# Designing a minibinder against a Mesorhizobium DUF982 protein

The site on this target, a DUF982 domain-containing protein from an unclassified Mesorhizobium, poses a mixed chemical problem. Its helices expose mostly small, nonpolar residues, with lysines and arginines close by. A binder must cover the greasy surface while leaving charged groups paired or in water.

All structures and binding outcomes here come from computation, not experiment.

Target: MNRLEFFTPVRIARGHGEPVEEIDNVSEAMTFLRHWPKGRRGPVYQCALNCCAAALAGQMSAEEARKAFKGFARITRLLDDDIALPIRGERMDSAYTPRR

Starting binder, 91 residues: PSFVERLLESGDLDVLLYVLLKIVEENPGISRSYIEILENIYRLQDEDARDLARPFIWNLRQALGVSEEEFDKMVRKQYRRYMRERRRRRQ

The two are predicted to dock like this:
Amino acid sequence: MNRLEFFTPVRIARGHGEPVEEIDNVSEAMTFLRHWPKGRRGPVYQCALNCCAAALAGQMSAEEARKAFKGFARITRLLDDDIALPIRGERMDSAYTPRR
Amino acid sequence: PSFVERLLESGDLDVLLYVLLKIVEENPGISRSYIEILENIYRLQDEDARDLARPFIWNLRQALGVSEEEFDKMVRKQYRRYMRERRRRRQ
């Protein structure tokens, strides 16, 4: 396996009727990010972009970059197994509770 | 493995995320976008949350300009503070 290949492809499902796109390496993830709409480039997008760039530069493993890219895809509802996100309302309520 | 790594792999995820939040809050030079990322991680299932927390920590450490050892000490400090506060609530 070359240095930039993912152990497990990230499977992108944009919507009904669209074929699943498999992202198999850092270069493909970077290409996906560069075509992502500019109005939807929030902090999680930037985290994934930074990590993919770091992996290309040899500063981060491809697997860590894959995890960042998958996280971006999960949060933006792009994964083919995005049936539902669990509610985590119980966590942080004892340690971090927003006022009101 | 470092303390950070132990928390990532087998520790209480809610404690890890709380500790990371405190580090961001106590370092005003760190962009508020890091808090938004943590809020997104908070909403994920544990496996996905741990997976995204790892690259988040890498990014945060770069933004802080600290070594892995220095960052591990910051995490330990906040963890001990959390544990003291948790024990007070049992009084």
């Amino acid at each position: 396996m070359n240095r930039l290949e993912f152990f497990t492809p990230v499977r992108i499902a944009r919507g009904h009727g669209e074929p699943v796109e498999e992202i198999d390496n850092v270069s493909e993830a970077m290409t996906f990010l560069r075509h992502w709409p500019k109005g939807r480039r929030g902090p999680v997008y930037q985290c994934a972009l930074n990590c993919c760039a770091a992996a290309l530069a040899g500063q981060m493993s491809a697997e860590e970059a894959r995890k960042a890219f998958k996280g971006f895809a999960r949060i933006t509802r792009l994964l083919d197994d995005d049936i539902a996100l669990p509610i985590r309302g119980e966590r942080m309520d004892s340690a971090y509770t927003p006022r009101r | 493995p470092s303390f950070v790594e132990r928390l990532l792999e087998s520790g209480d995820l809610d404690v890890l995320l709380y500790v990371l939040l405190k580090i961001v809050e106590e370092n005003p030079g760190i962009s508020r976008s890091y808090i938004e990322i943590l809020e997104n991680i908070y909403r994920l299932q544990d496996e996905d949350a741990r997976d995204l927390a790892r690259p988040f920590i890498w990014n945060l450490r770069q933004a802080l300009g600290v070594s892995e050892e220095e960052f591990d000490k910051m995490v330990r400090k906040q963890y001990r503070r959390y544990m003291r506060e948790r024990r007070r609530r049992r009084q």

Each candidate is built from and compared with the current lead, initially the starting binder.

## Ser33Val and Asp46Gln

Together, Ser33Val and Asp46Gln are predicted to be harmful. In binder helix 3, valine rests on target Pro43 as serine does. In helix 4, neutral glutamine gives up aspartate's salt bridge to target Arg88. Either swap could be responsible.

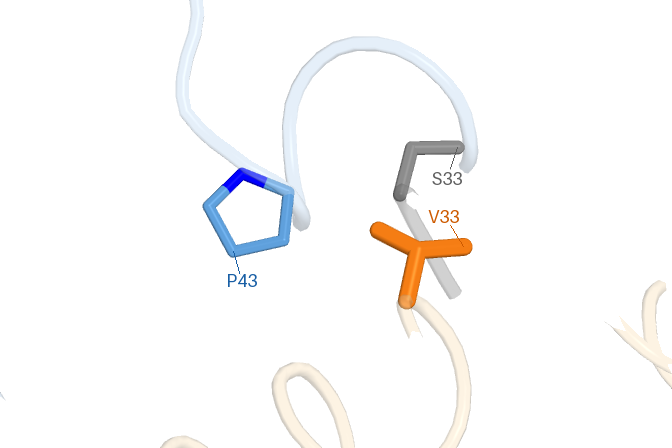
Ser33Val beside target Pro43, with the old side chain gray, the new one orange and target residues blue. Throughout, dashed lines are the polar contacts of just the one model drawn; only those that persist from model to model count as bonds in the text.

## Glu36Asp

Glu36Asp comes out behind in the prediction. This helix 3 glutamate lies against target Pro43, which aspartate, one methylene shorter, hardly reaches. With charge unchanged, lost packing is the likely cost.

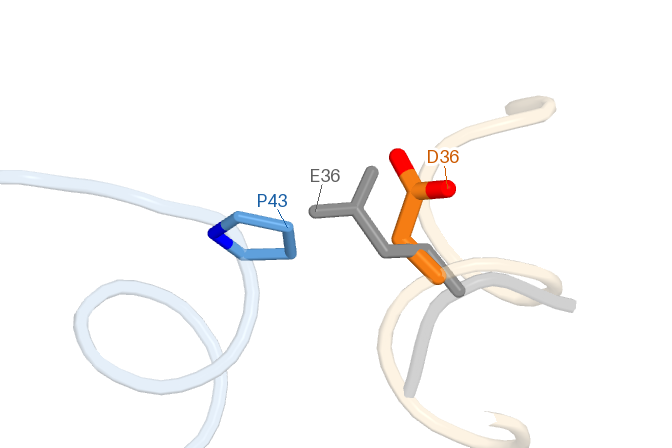
Glu36Asp near target Pro43.

## Ser33Glu and Gln45Pro

The predicted effect of Ser33Glu with Gln45Pro is negative. Binder position 33 still meets target Pro43, and loop position 45 still meets target Pro86, so the contacts offer no explanation.

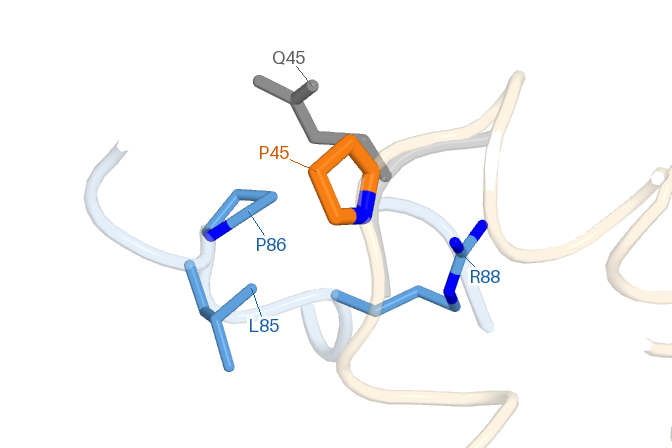
Gln45Pro with target Leu85, Pro86 and Arg88.

## Ile37Leu and Trp58Phe

Combining Ile37Leu and Trp58Phe is computed to be favorable. In helix 3, isoleucine touches only target Pro43, whereas leucine, branching farther from the backbone, also reaches Val44 and Cys47. In helix 4, phenylalanine keeps tryptophan's contacts with target Ala54 and Met60. Wider nonpolar coverage may help, but this candidate cannot separate the swaps. Both enter the current lead.

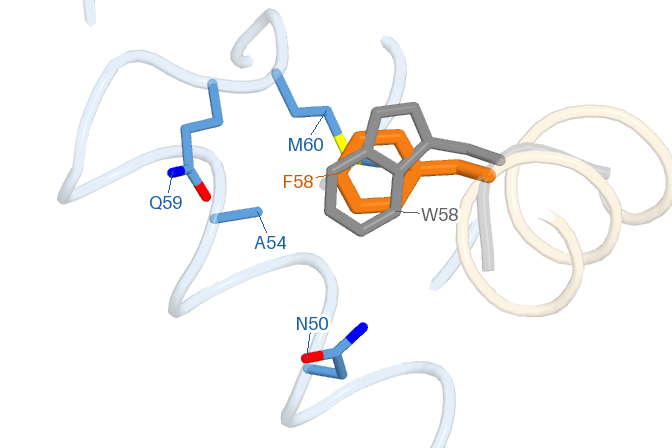
Trp58Phe among target Asn50, Ala54, Gln59 and Met60.

## Leu37Ile

The reversal Leu37Ile comes out far behind in the prediction. Isoleucine holds target Pro43 and Val44 but loses Cys47, and the binder shifts position. Because binder Phe58 stays, this isolates the value of leucine. The two side chains are isomers, so shape probably matters more here than greasiness alone.

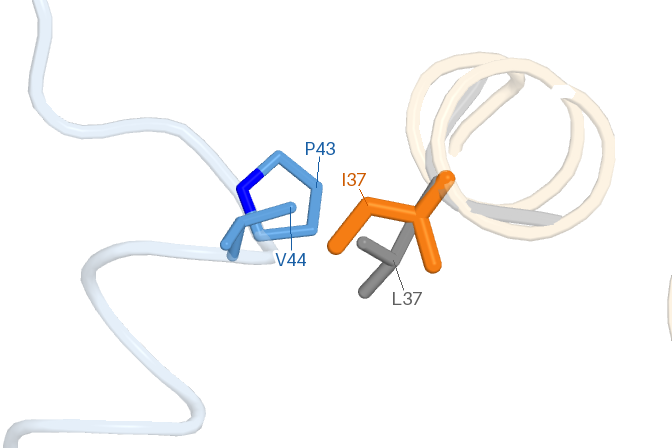
Leu37Ile by target Pro43 and Val44, with the old binder overlaid on the new pose.

## Asn40Gln

Asn40Gln is predicted to be helpful. Both amides reach from helix 3 to target Ile75, and the longer glutamine may fit more comfortably. Elsewhere, binder Asp14 gains a salt bridge to target Arg91 and binder Ser33 eases off target Pro43, so the benefit could be indirect. Gln40 is carried forward.

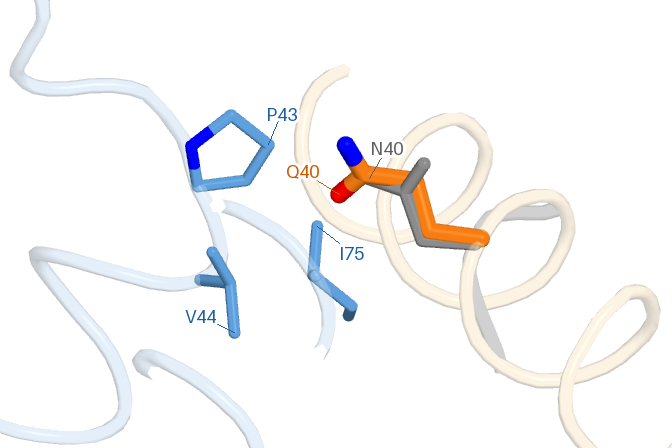
Asn40Gln with target Pro43, Val44 and Ile75, the old binder overlaid on the new pose.

## Gln45Pro

On its own, Gln45Pro is computed to be neutral and is not kept. The loop glutamine only grazes target Pro86, Ile87 and Arg88, and proline makes no lasting contact. This hints that Ser33Glu causes the earlier pair's setback, although the current lead has since changed.

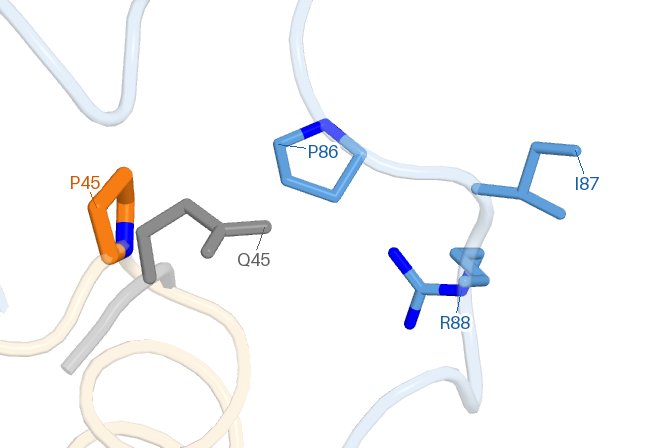
Gln45Pro beside target Pro86, Ile87 and Arg88.

## Tyr42Gln and Leu44Tyr

Tyr42Gln with Leu44Tyr is predicted to be very harmful. In the current lead, helix 3's Tyr42 lies against target Arg91 and Tyr96 and hydrogen-bonds to the Arg91 backbone, while loop residue Leu44 covers target Ile75. The candidate cannot be placed reliably on the target. Losing the ring, crowding the loop, or both could explain this.

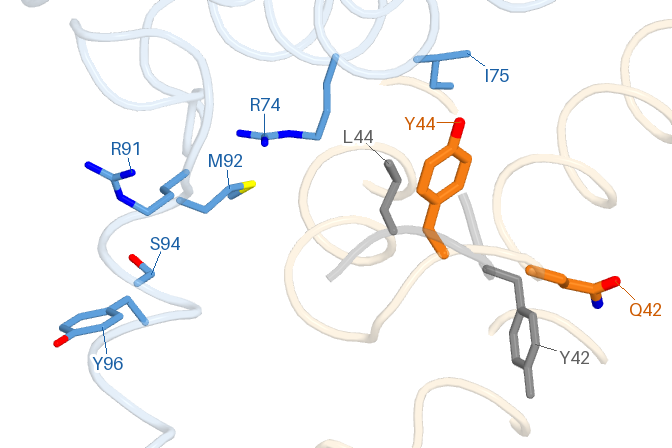
Tyr42Gln and Leu44Tyr with target Arg74, Ile75, Arg91 and Tyr96.

## Tyr18Val

Tyr18Val comes out level in the prediction. The helix 2 tyrosine brushes target Ala95 and Tyr96, while valine settles against Tyr96. The ring appears dispensable, but the current lead stays as it is.

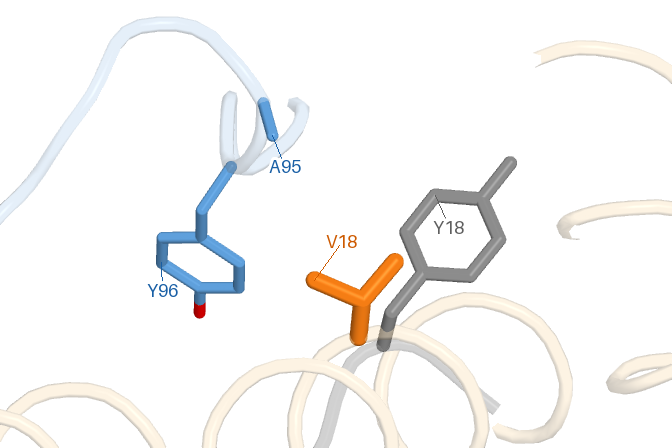
Tyr18Val near target Ala95 and Tyr96.

## Asp14Tyr

The predicted effect of Asp14Tyr is negligible. This helix 2 position trades its salt bridge with target Arg91 for a hydrogen bond and packing with target Arg99, and the binder shifts. The new contacts may offset the loss. Asp14 remains.

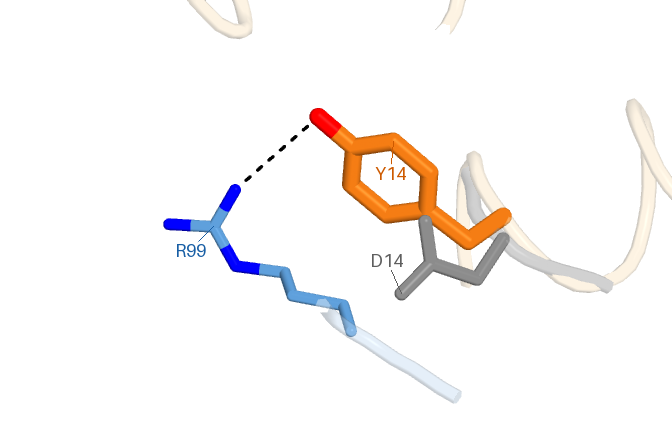
Asp14Tyr by target Arg99, with the old binder overlaid on the new pose.

## Leu38Met and Leu52Arg

Pairing Leu38Met with Leu52Arg is computed to be strongly unfavorable, and no dependable bound arrangement emerges. Beforehand, helix 3's Leu38 scarcely meets target Tyr96, while helix 4's Leu52 sits on target Gly71. Glycine allows a close approach that probably leaves little room or water for a charged arginine. Methionine could also contribute, perhaps by disturbing the binder's own packing.

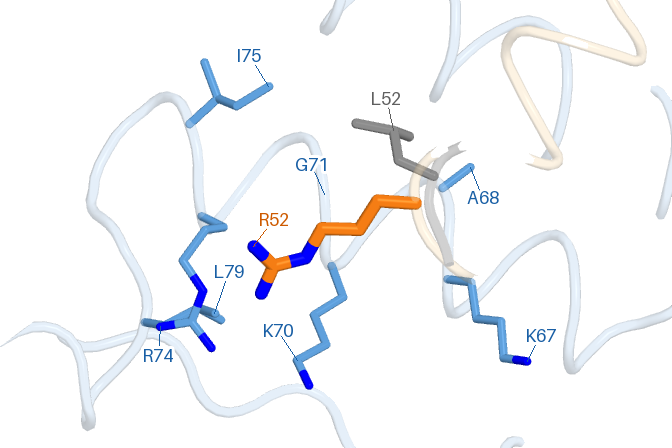
Leu52Arg near target Lys67, Gly71, Arg74 and Ile75, with the candidate overlaid on the earlier pose.

## Gln45Pro and Asp46Glu

Gln45Pro plus Asp46Glu is predicted to be harmless. Proline rests on target Pro86, which glutamine only skims. Glutamate loses the salt bridge that aspartate makes here with target Arg91, and binder Asp48 loses its bridge to target Lys70. These ion pairs may be worth little, as is common where water competes. Neither swap is kept.

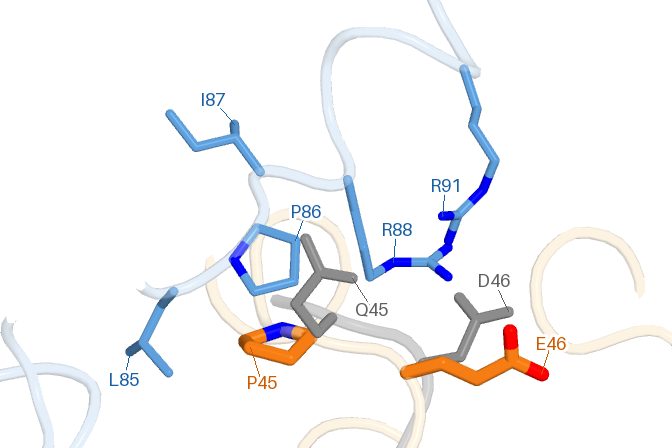
Gln45Pro and Asp46Glu with target Pro86, Arg88 and Arg91.

## Glu39Arg

Glu39Arg leaves the prediction essentially unchanged and is not adopted. The helix 3 glutamate leans on target Pro98, whereas arginine only brushes Pro98 and Arg100. Tolerance of a charge reversal suggests a peripheral position.

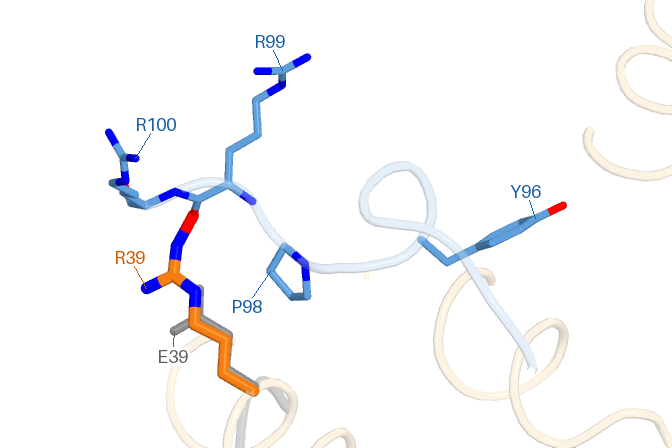
Glu39Arg near target Tyr96, Pro98, Arg99 and Arg100.

## Pro55Ala

Pro55Ala comes out ahead in the prediction. Both residues sit against target Ala68, so the contacts do not explain the gain. Proline lacks the backbone NH used in helical hydrogen bonding, and alanine may steady helix 4 while remaining small enough to fit. Ala55 joins the current lead.

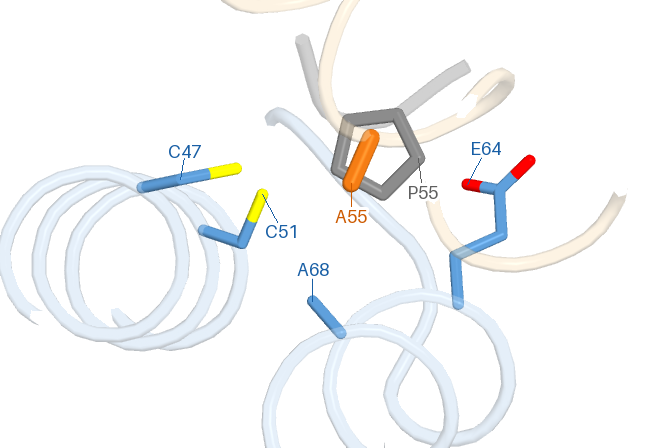
Pro55Ala among target Cys47, Cys51, Glu64 and Ala68.

## Tyr82Phe

Tyr82Phe is computed to make little difference. The helix 5 tyrosine hardly reaches target Ala95 and Tyr96, and phenylalanine has no persistent target contact. The hydroxyl seems unimportant, and the swap is left out.

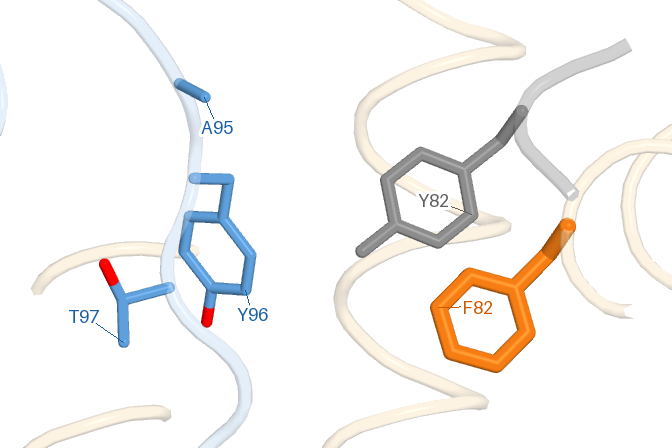
Tyr82Phe beside target Ala95, Tyr96 and Thr97.

## Ser33Trp and Asp46Glu

For Ser33Trp with Asp46Glu, the predicted effect is neutral. Serine just grazes target Pro43, while tryptophan spreads over Pro43, Gln46 and Cys47. Glutamate loses aspartate's salt bridge, now with target Arg88, and binder Asp14 loses its bridge to target Arg91. Gains and losses may cancel, or all may be small. Neither swap is retained.

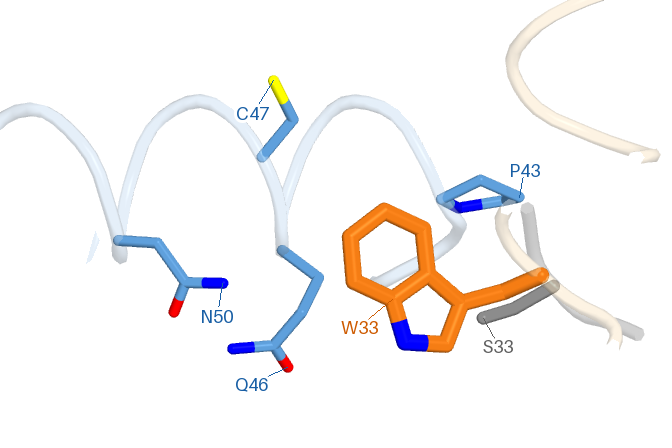
Ser33Trp with target Pro43, Gln46, Cys47 and Asn50.

## The resulting design

The best design carries Ile37Leu, Asn40Gln, Pro55Ala and Trp58Phe. It comes out far ahead of the start in the prediction, with a confidently modelled interface.

Final binder: PSFVERLLESGDLDVLLYVLLKIVEENPGISRSYIELLEQIYRLQDEDARDLARAFIFNLRQALGVSEEEFDKMVRKQYRRYMRERRRRRQ

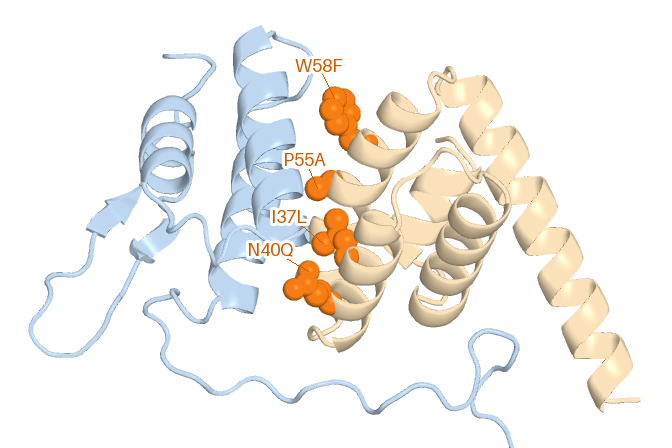
The final complex, with the target pale blue, the binder pale orange and side chains that differ from the start as orange spheres.

## What this target wants

The predictions favor closely fitted, largely nonpolar packing from binder helices 3 and 4. The clearest preference is leucine at 37, covering target Pro43, Val44 and Cys47. They also favor glutamine at 40 against target Ile75, helix-friendly alanine at 55 against target Ala68, and glutamate's reach at 36. Phenylalanine at 58 suits target Ala54 and Met60, though its separate benefit is unproven.

Binder Tyr42 against the target's arginine-rich loop, Leu44 on target Ile75 and Leu52 on target Gly71 look worth preserving, on evidence from paired swaps only. Around them, binder Asp14, Asp46, Asp48 and Asp51 pair with target lysines and arginines, although several such bridges can be traded away without a net predicted cost. Binder positions 18, 39, 45 and 82 tolerate the single swaps tried.

The predictions argue against isoleucine at binder position 37, shorter side chains at 36 or 40, and proline at 55. More tentatively, they discourage removing the ring at 42, adding bulk at 44, or placing a charge at 52.